The target was a DUF306 domain-containing protein from Sphingomonadales.

Target sequence: MRTALSLFAFFALSACAGSGIPRIGLGDFSALNVNGAPVTGDRPLTLRLEKEGRASGHGGCNSFSTSYTLESGERITFGPIASTRMACAPEVMEQETRYFAILSAAESYSVYGSGSLSIIAADGRAIRFRR

Starting minibinder sequence: DIHIWDIRFYYNRRYRFYYITFKFRYRNRDYKGQLIIDRRGRRYLVLWYYDRRRRQWYYYGYSN

A model of the two together, with the target as the first chain:
Amino acid sequence: MRTALSLFAFFALSACAGSGIPRIGLGDFSALNVNGAPVTGDRPLTLRLEKEGRASGHGGCNSFSTSYTLESGERITFGPIASTRMACAPEVMEQETRYFAILSAAESYSVYGSGSLSIIAADGRAIRFRR
Amino acid sequence: DIHIWDIRFYYNRRYRFYYITFKFRYRNRDYKGQLIIDRRGRRYLVLWYYDRRRRQWYYYGYSN
Repeated sequence: MRTALSLFAFFALSACAGSGIPRIGLGDFSALNVNGAPVTGDRPLTLRLEKEGRASGHGGCNSFSTSYTLESGERITFGPIASTRMACAPEVMEQETRYFAILSAAESYSVYGSGSLSIIAADGRAIRFRR
Repeated sequence: DIHIWDIRFYYNRRYRFYYITFKFRYRNRDYKGQLIIDRRGRRYLVLWYYDRRRRQWYYYGYSN
């Protein structure tokens, strides 16, 4: 009798874990850090996820737009990043470059219960966001 | 070997840095560049490339 209940519980848990809506939602996110480095400069680093696979935001100096695709297993990828081409202070430009590089190389995401999001590149670099 | 054009010099008074913008073509692709020089003389090069099919400028990368 214990074996039958354990199998049903196992199947029920597996069914809940493997289906449904992506855990990442639409809306606005702000970066807390870029690969562990704190965000610097006068502007936040932002990412807006919109309907129809559209994404946009600010890289600290330049605004940008791109596309994103969600796949099962908490996978996300971004298309090429179109951006404005303003010049800002060197430290801000270097930060923007790291931000865009990680987005361009993204392969997965993780969502945490307090509205936190990480976007993770294939090489393990990550951006940590909050709503 | 590389043709560079549209070279312009700027100074940002608020944040006190110089920058030079320019365009070039390499392997039949157009690029826009910014060379940014801070107060310590450190140099940062940022590049964008033009995608003719999409008719859009995309971020390429940097060097420092």

All structures and binding effects described here were predicted by computation, and none was measured.

The first mutant, R14Y, was predicted to diminish binding greatly. R14 sat in a binder loop and had no steady contact with the target, yet with tyrosine there the complex could not be modelled with confidence. The contacts do not explain this result, and the starting design remained the parent.

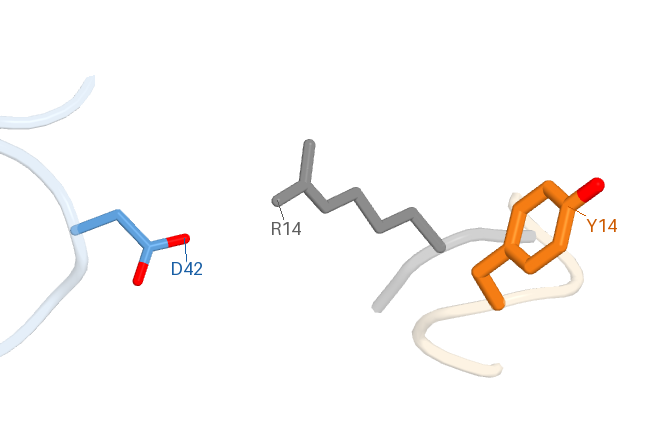
R14Y is overlaid on the parent's pose near target D42, with the old side chain in gray, the new one in orange and the target residue in blue. Dashes in these pictures mark polar contacts in a single prediction; a bond that most other predictions lack is treated as absent in the text.

Y19W, in the binder's second strand, was about equal to the parent by the score. The tyrosine lay against target A87, and the larger tryptophan did the same, so the extra ring surface found no new partner. Elsewhere, the hydrogen bond from binder Y15 to target D42 disappeared. Either aromatic seemed adequate to cover the small alanine, and the parent kept its tyrosine.

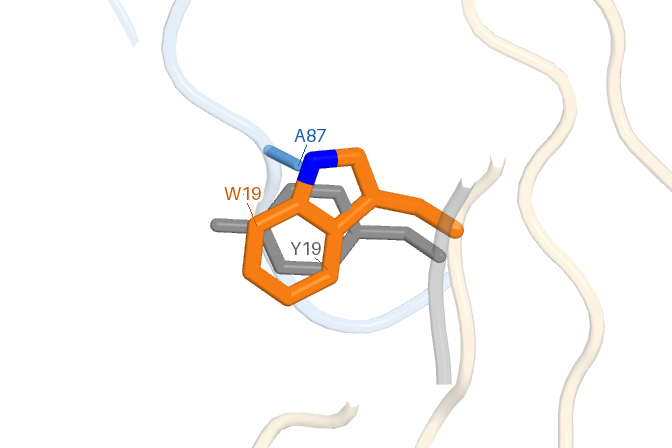
Y19W is shown beside target A87.

Q34R was computed to be highly unfavorable and was discarded. In the parent, Q34 reached from the third strand to form a hydrogen bond with the backbone of target R85, while also resting against A87. The mutant had no reliable placement on the target. Arginine can donate hydrogen bonds too, but it is longer than glutamine and positively charged, which may have made it a poor fit so close to the target's own arginine.

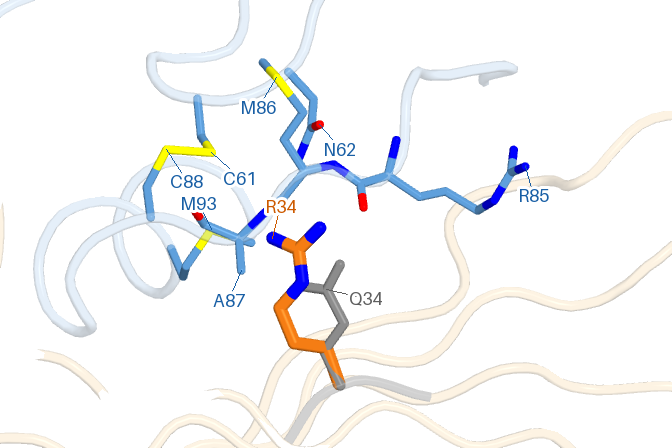
Q34R is overlaid on the parent's pose among target residues including R85, M86, A87 and M93.

In the fifth strand, W57E was expected to hurt binding badly. The broad indole ring of W57 had lain against target R85, a common way for an aromatic residue to accommodate arginine. With glutamate, the binding arrangement became uncertain. An acid might look like a natural partner for R85, but this position apparently needed the ring's surface more than an opposite charge, and tryptophan stayed.

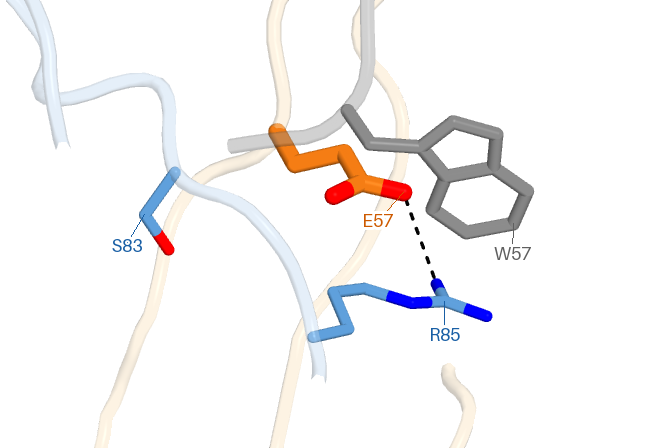
W57E is shown with target S83 and R85.

The neighboring mutation Y58I was far inferior by the score and was also set aside. Y58 covered three consecutive residues of a target loop, P80, I81 and A82, whereas the isoleucine mutant gave no trustworthy model of the complex. Isoleucine is hydrophobic, but it is shorter and branches near the backbone. It probably could not reproduce the flat surface that tyrosine offered to this stretch.

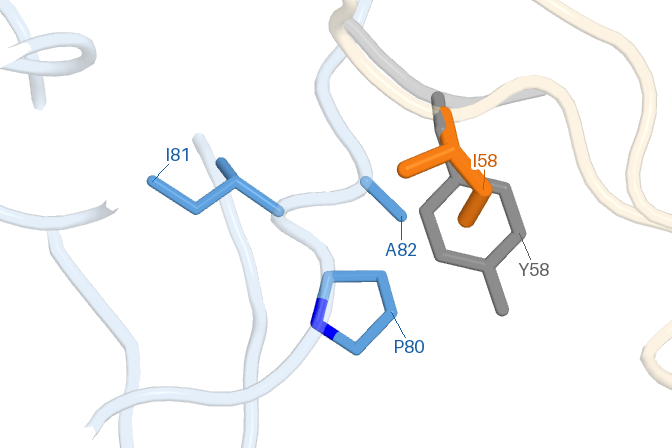
Y58I is shown against target P80, I81 and A82.

Q34P was predicted to diminish binding, so glutamine was retained. Proline still touched target A87, but the hydrogen bond to the backbone of R85 was gone, as its side chain has no polar group. Proline also tends to disturb a strand, which could have added to the cost. Together with the arginine result, this suggested that position 34 needed a well-placed hydrogen bond as well as contact with A87.

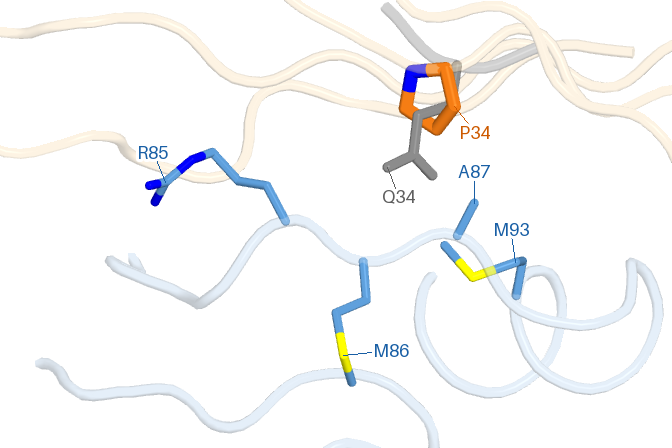
Q34P is shown near target R85, M86, A87 and M93.

Y58T was computed to be unfavorable, and the parent was unchanged. Where the tyrosine had spanned target P80, I81 and A82, the threonine mutant could not be positioned with any certainty. Threonine suits a strand and retains a hydroxyl group, but it is much smaller than tyrosine. As with isoleucine, the missing ring was the likely problem, although the contacts do not reveal why threonine cost less.

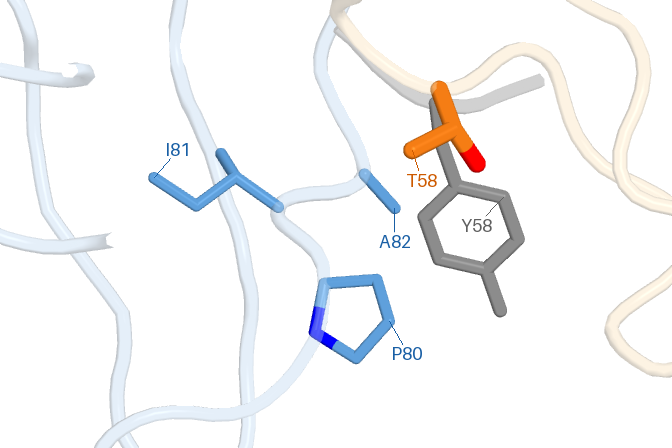
Y58T is overlaid on the parent's pose beside target P80, I81 and A82.

D38E, in the third strand, was inferior by the score and was not kept. The mutation preserved the negative charge and lengthened the side chain by one carbon. Both aspartate and glutamate leaned on target P90, and the visible difference lay elsewhere, in a lost hydrogen bond between binder Y59 and target T97. The longer side chain may have shifted the fit a little, but the local contacts gave no clear reason for the decline.

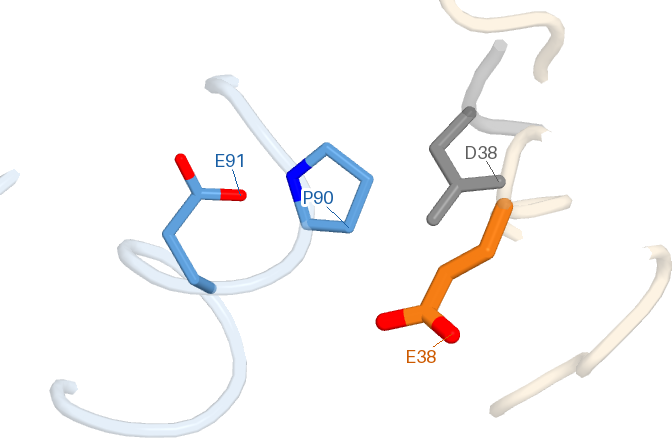
D38E is shown with target P90 and E91.

Y15F was expected to neither help nor hurt appreciably. Removing the hydroxyl from this loop tyrosine eliminated its hydrogen bond to target D42, and the phenylalanine rested against A89 instead. Either the new nonpolar contact made up for the loss or the hydrogen bond had been worth little. The latter would agree with Y19W, which also lost that bond without an evident penalty. Y15 stayed in the parent.

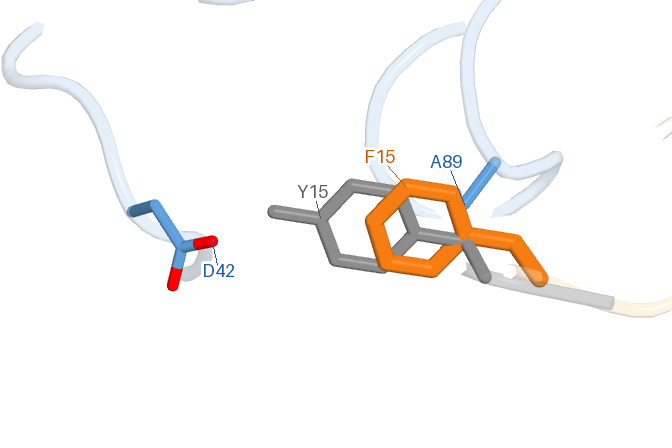
Y15F is shown with target D42 and A89.

A steep drop in binding was predicted for Q34D, which was dropped. Glutamine's hydrogen bond to the backbone of target R85 and its contact with A87 gave way to a complex with no dependable pose. Aspartate is shorter and, when charged, cannot donate a hydrogen bond from its side chain. Since a positive residue, a negative residue and proline had all fared worse here, glutamine's particular reach and neutral amide probably mattered.

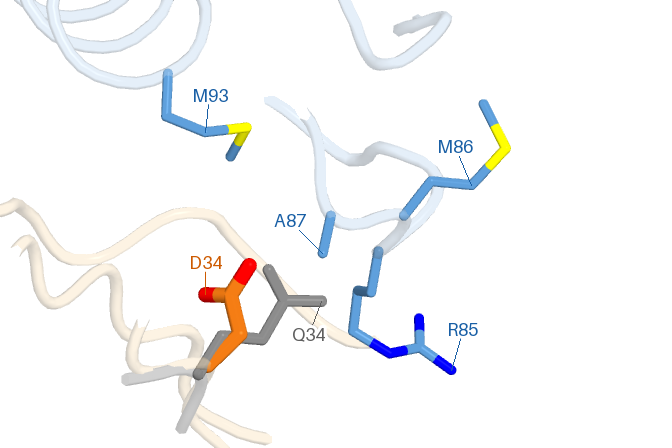
Q34D is overlaid on the parent's pose near target R85, M86, A87 and M93.

Y58K was computed to be strongly unfavorable and left the parent as it was. The tyrosine's contacts with target P80, I81 and A82 were again replaced by an uncertain binding arrangement. Lysine has length, but it is narrow and flexible, and those three nonpolar residues offer no partner for its charge. What the three replacements at position 58 shared was the lack of an aromatic ring, making that the simplest explanation for their losses.

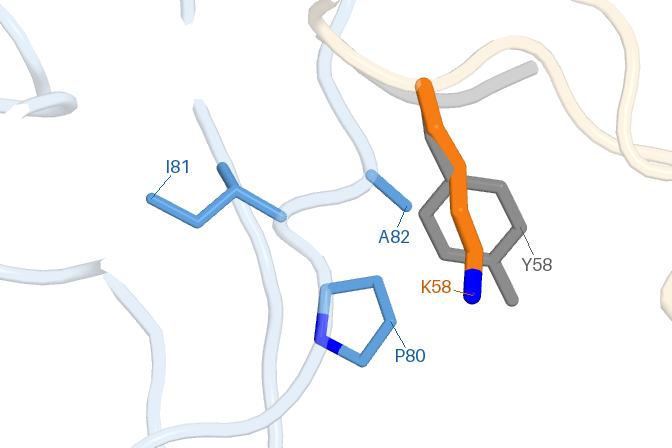
Y58K is overlaid on the parent's pose next to target P80, I81 and A82.

K32E was predicted to boost binding, and this mutant became the parent. K32, in the third strand, had pressed against target R85, bringing two positive charges together. Glutamate preserved the contact and formed a salt bridge, so the gain plausibly came from turning repulsion into attraction. Binder W57 also gained a backbone-to-backbone hydrogen bond with target S83, while the Q34 contact with A87 and the Y59 hydrogen bond to T97 were lost. The contrast with W57E is instructive: near the same arginine, glutamate was favored in place of a like charge and disfavored in place of a ring.

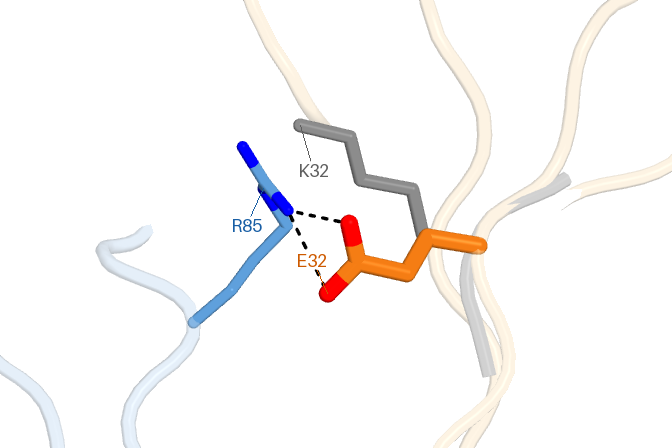
K32E is shown beside target R85.

Added to this parent, Y44L was superior by the score and was carried forward with K32E. In the parent, the tyrosine in the fourth strand touched only target E94. Leucine maintained that contact and also met M93 on the same target helix. Its compact, branched side chain probably nestled against the nonpolar methionine more easily than the long, rigid tyrosine could. Here a smaller residue reached more of the target.

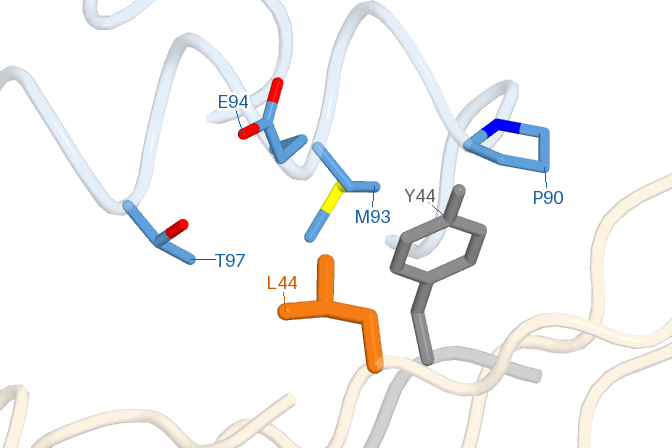
Y44L is shown with target P90, M93, E94 and T97.

Y59W was expected to help, and it joined K32E/Y44L in the parent. Y59, in the fifth strand, formed a backbone-to-backbone hydrogen bond with target I81, while its side chain lay against I81, T97 and F100. Tryptophan kept all of these interactions and extended to A101, and binder Q34 regained its contact with target A87. The larger ring likely filled more of the mostly nonpolar space between the target's loop and helix. Unlike at position 19, the added bulk found something new to touch.

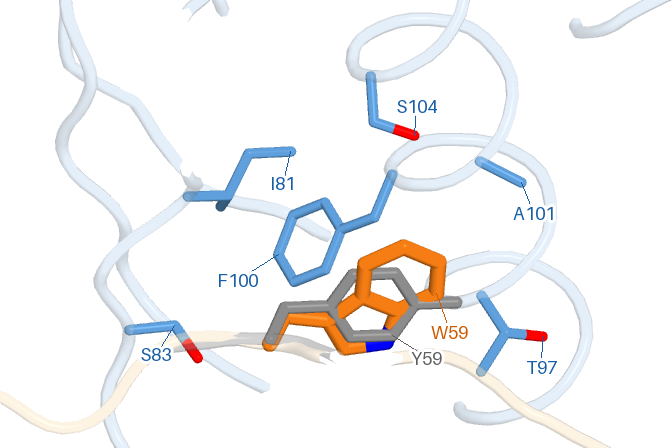
Y59W is shown among target residues including I81, T97, F100 and A101.

I37L was computed to be essentially neutral and was not adopted. Both isoleucine and leucine at this third-strand position only grazed target P90, and the contact between binder Q34 and target A87 slipped away again. Exchanging two similar hydrophobic residues at the margin of the interface presumably changed little that the target could sense.

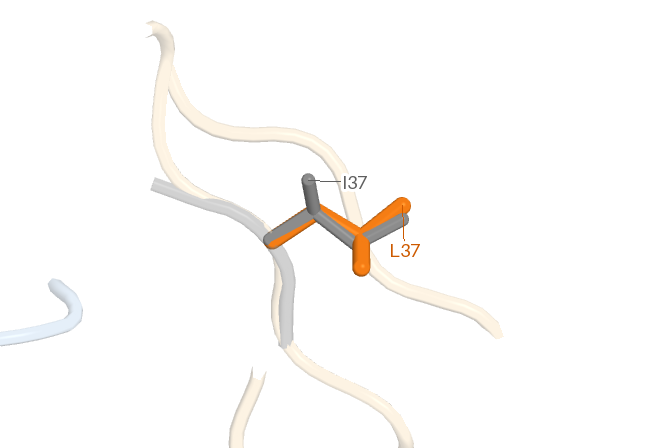
I37L is shown with no target residue close enough to be drawn.

W59L was far inferior by the score, so tryptophan remained. Leucine still touched target T97 and F100, but it lost the contacts with I81 and A101 and the backbone hydrogen bond to I81. Elsewhere, binder F17 picked up target A87 as Q34 lost it, and binder N64 formed a hydrogen bond to target E94, but these gains evidently did not compensate. A large ring probably held the strand in position against the target loop, which would explain how a side-chain mutation could cost a backbone bond. The order at this position followed size: tryptophan, then tyrosine, then leucine.

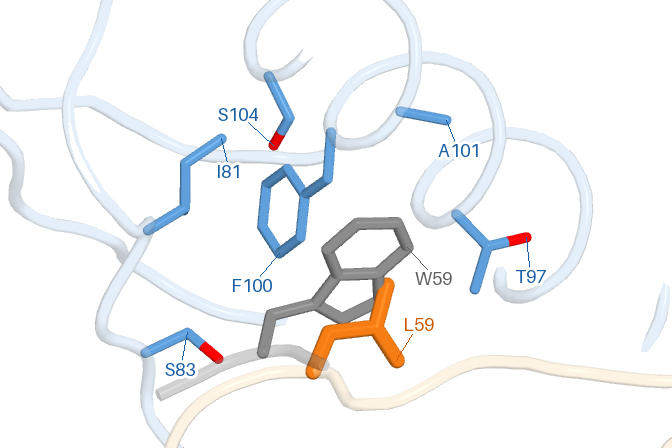
W59L is shown among target residues including I81, T97, F100 and A101.

The best design was K32E/Y44L/Y59W. It was far superior to the starting design by the score, and its interface was modelled with confidence.

Final sequence: DIHIWDIRFYYNRRYRFYYITFKFRYRNRDYEGQLIIDRRGRRLLVLWYYDRRRRQWYWYGYSN

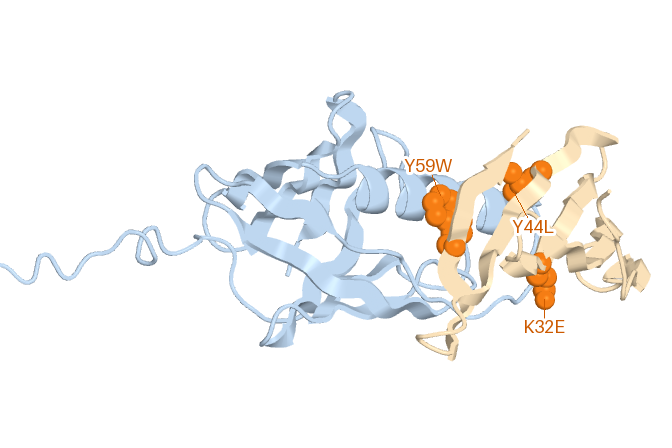
The final complex is shown with the target in pale blue, the binder in pale orange and the side chains that differ from the start as orange spheres.

For this target, the predictions favor a binder that grips the loop from P80 to A89 and covers the adjoining helix from P90 to A101. The binder's fifth strand should form backbone hydrogen bonds with target I81 and S83, supported by aromatic side chains: tryptophan at 57 against R85, tyrosine at 58 across P80 to A82, and tryptophan at 59 reaching I81, T97, F100 and A101. Target R85 is best met by glutamate at binder position 32 for its charge and glutamine at 34 for its backbone. Along the helix, the models prefer leucine at 44 against M93 and E94, and the shorter acid at 38 beside P90. Binder positions 15, 19 and 37 tolerated conservative changes. The predictions argue against lysine at 32, charged residues or proline at 34, giving up the rings at 57 to 59 and, for reasons the contacts leave open, tyrosine in place of R14.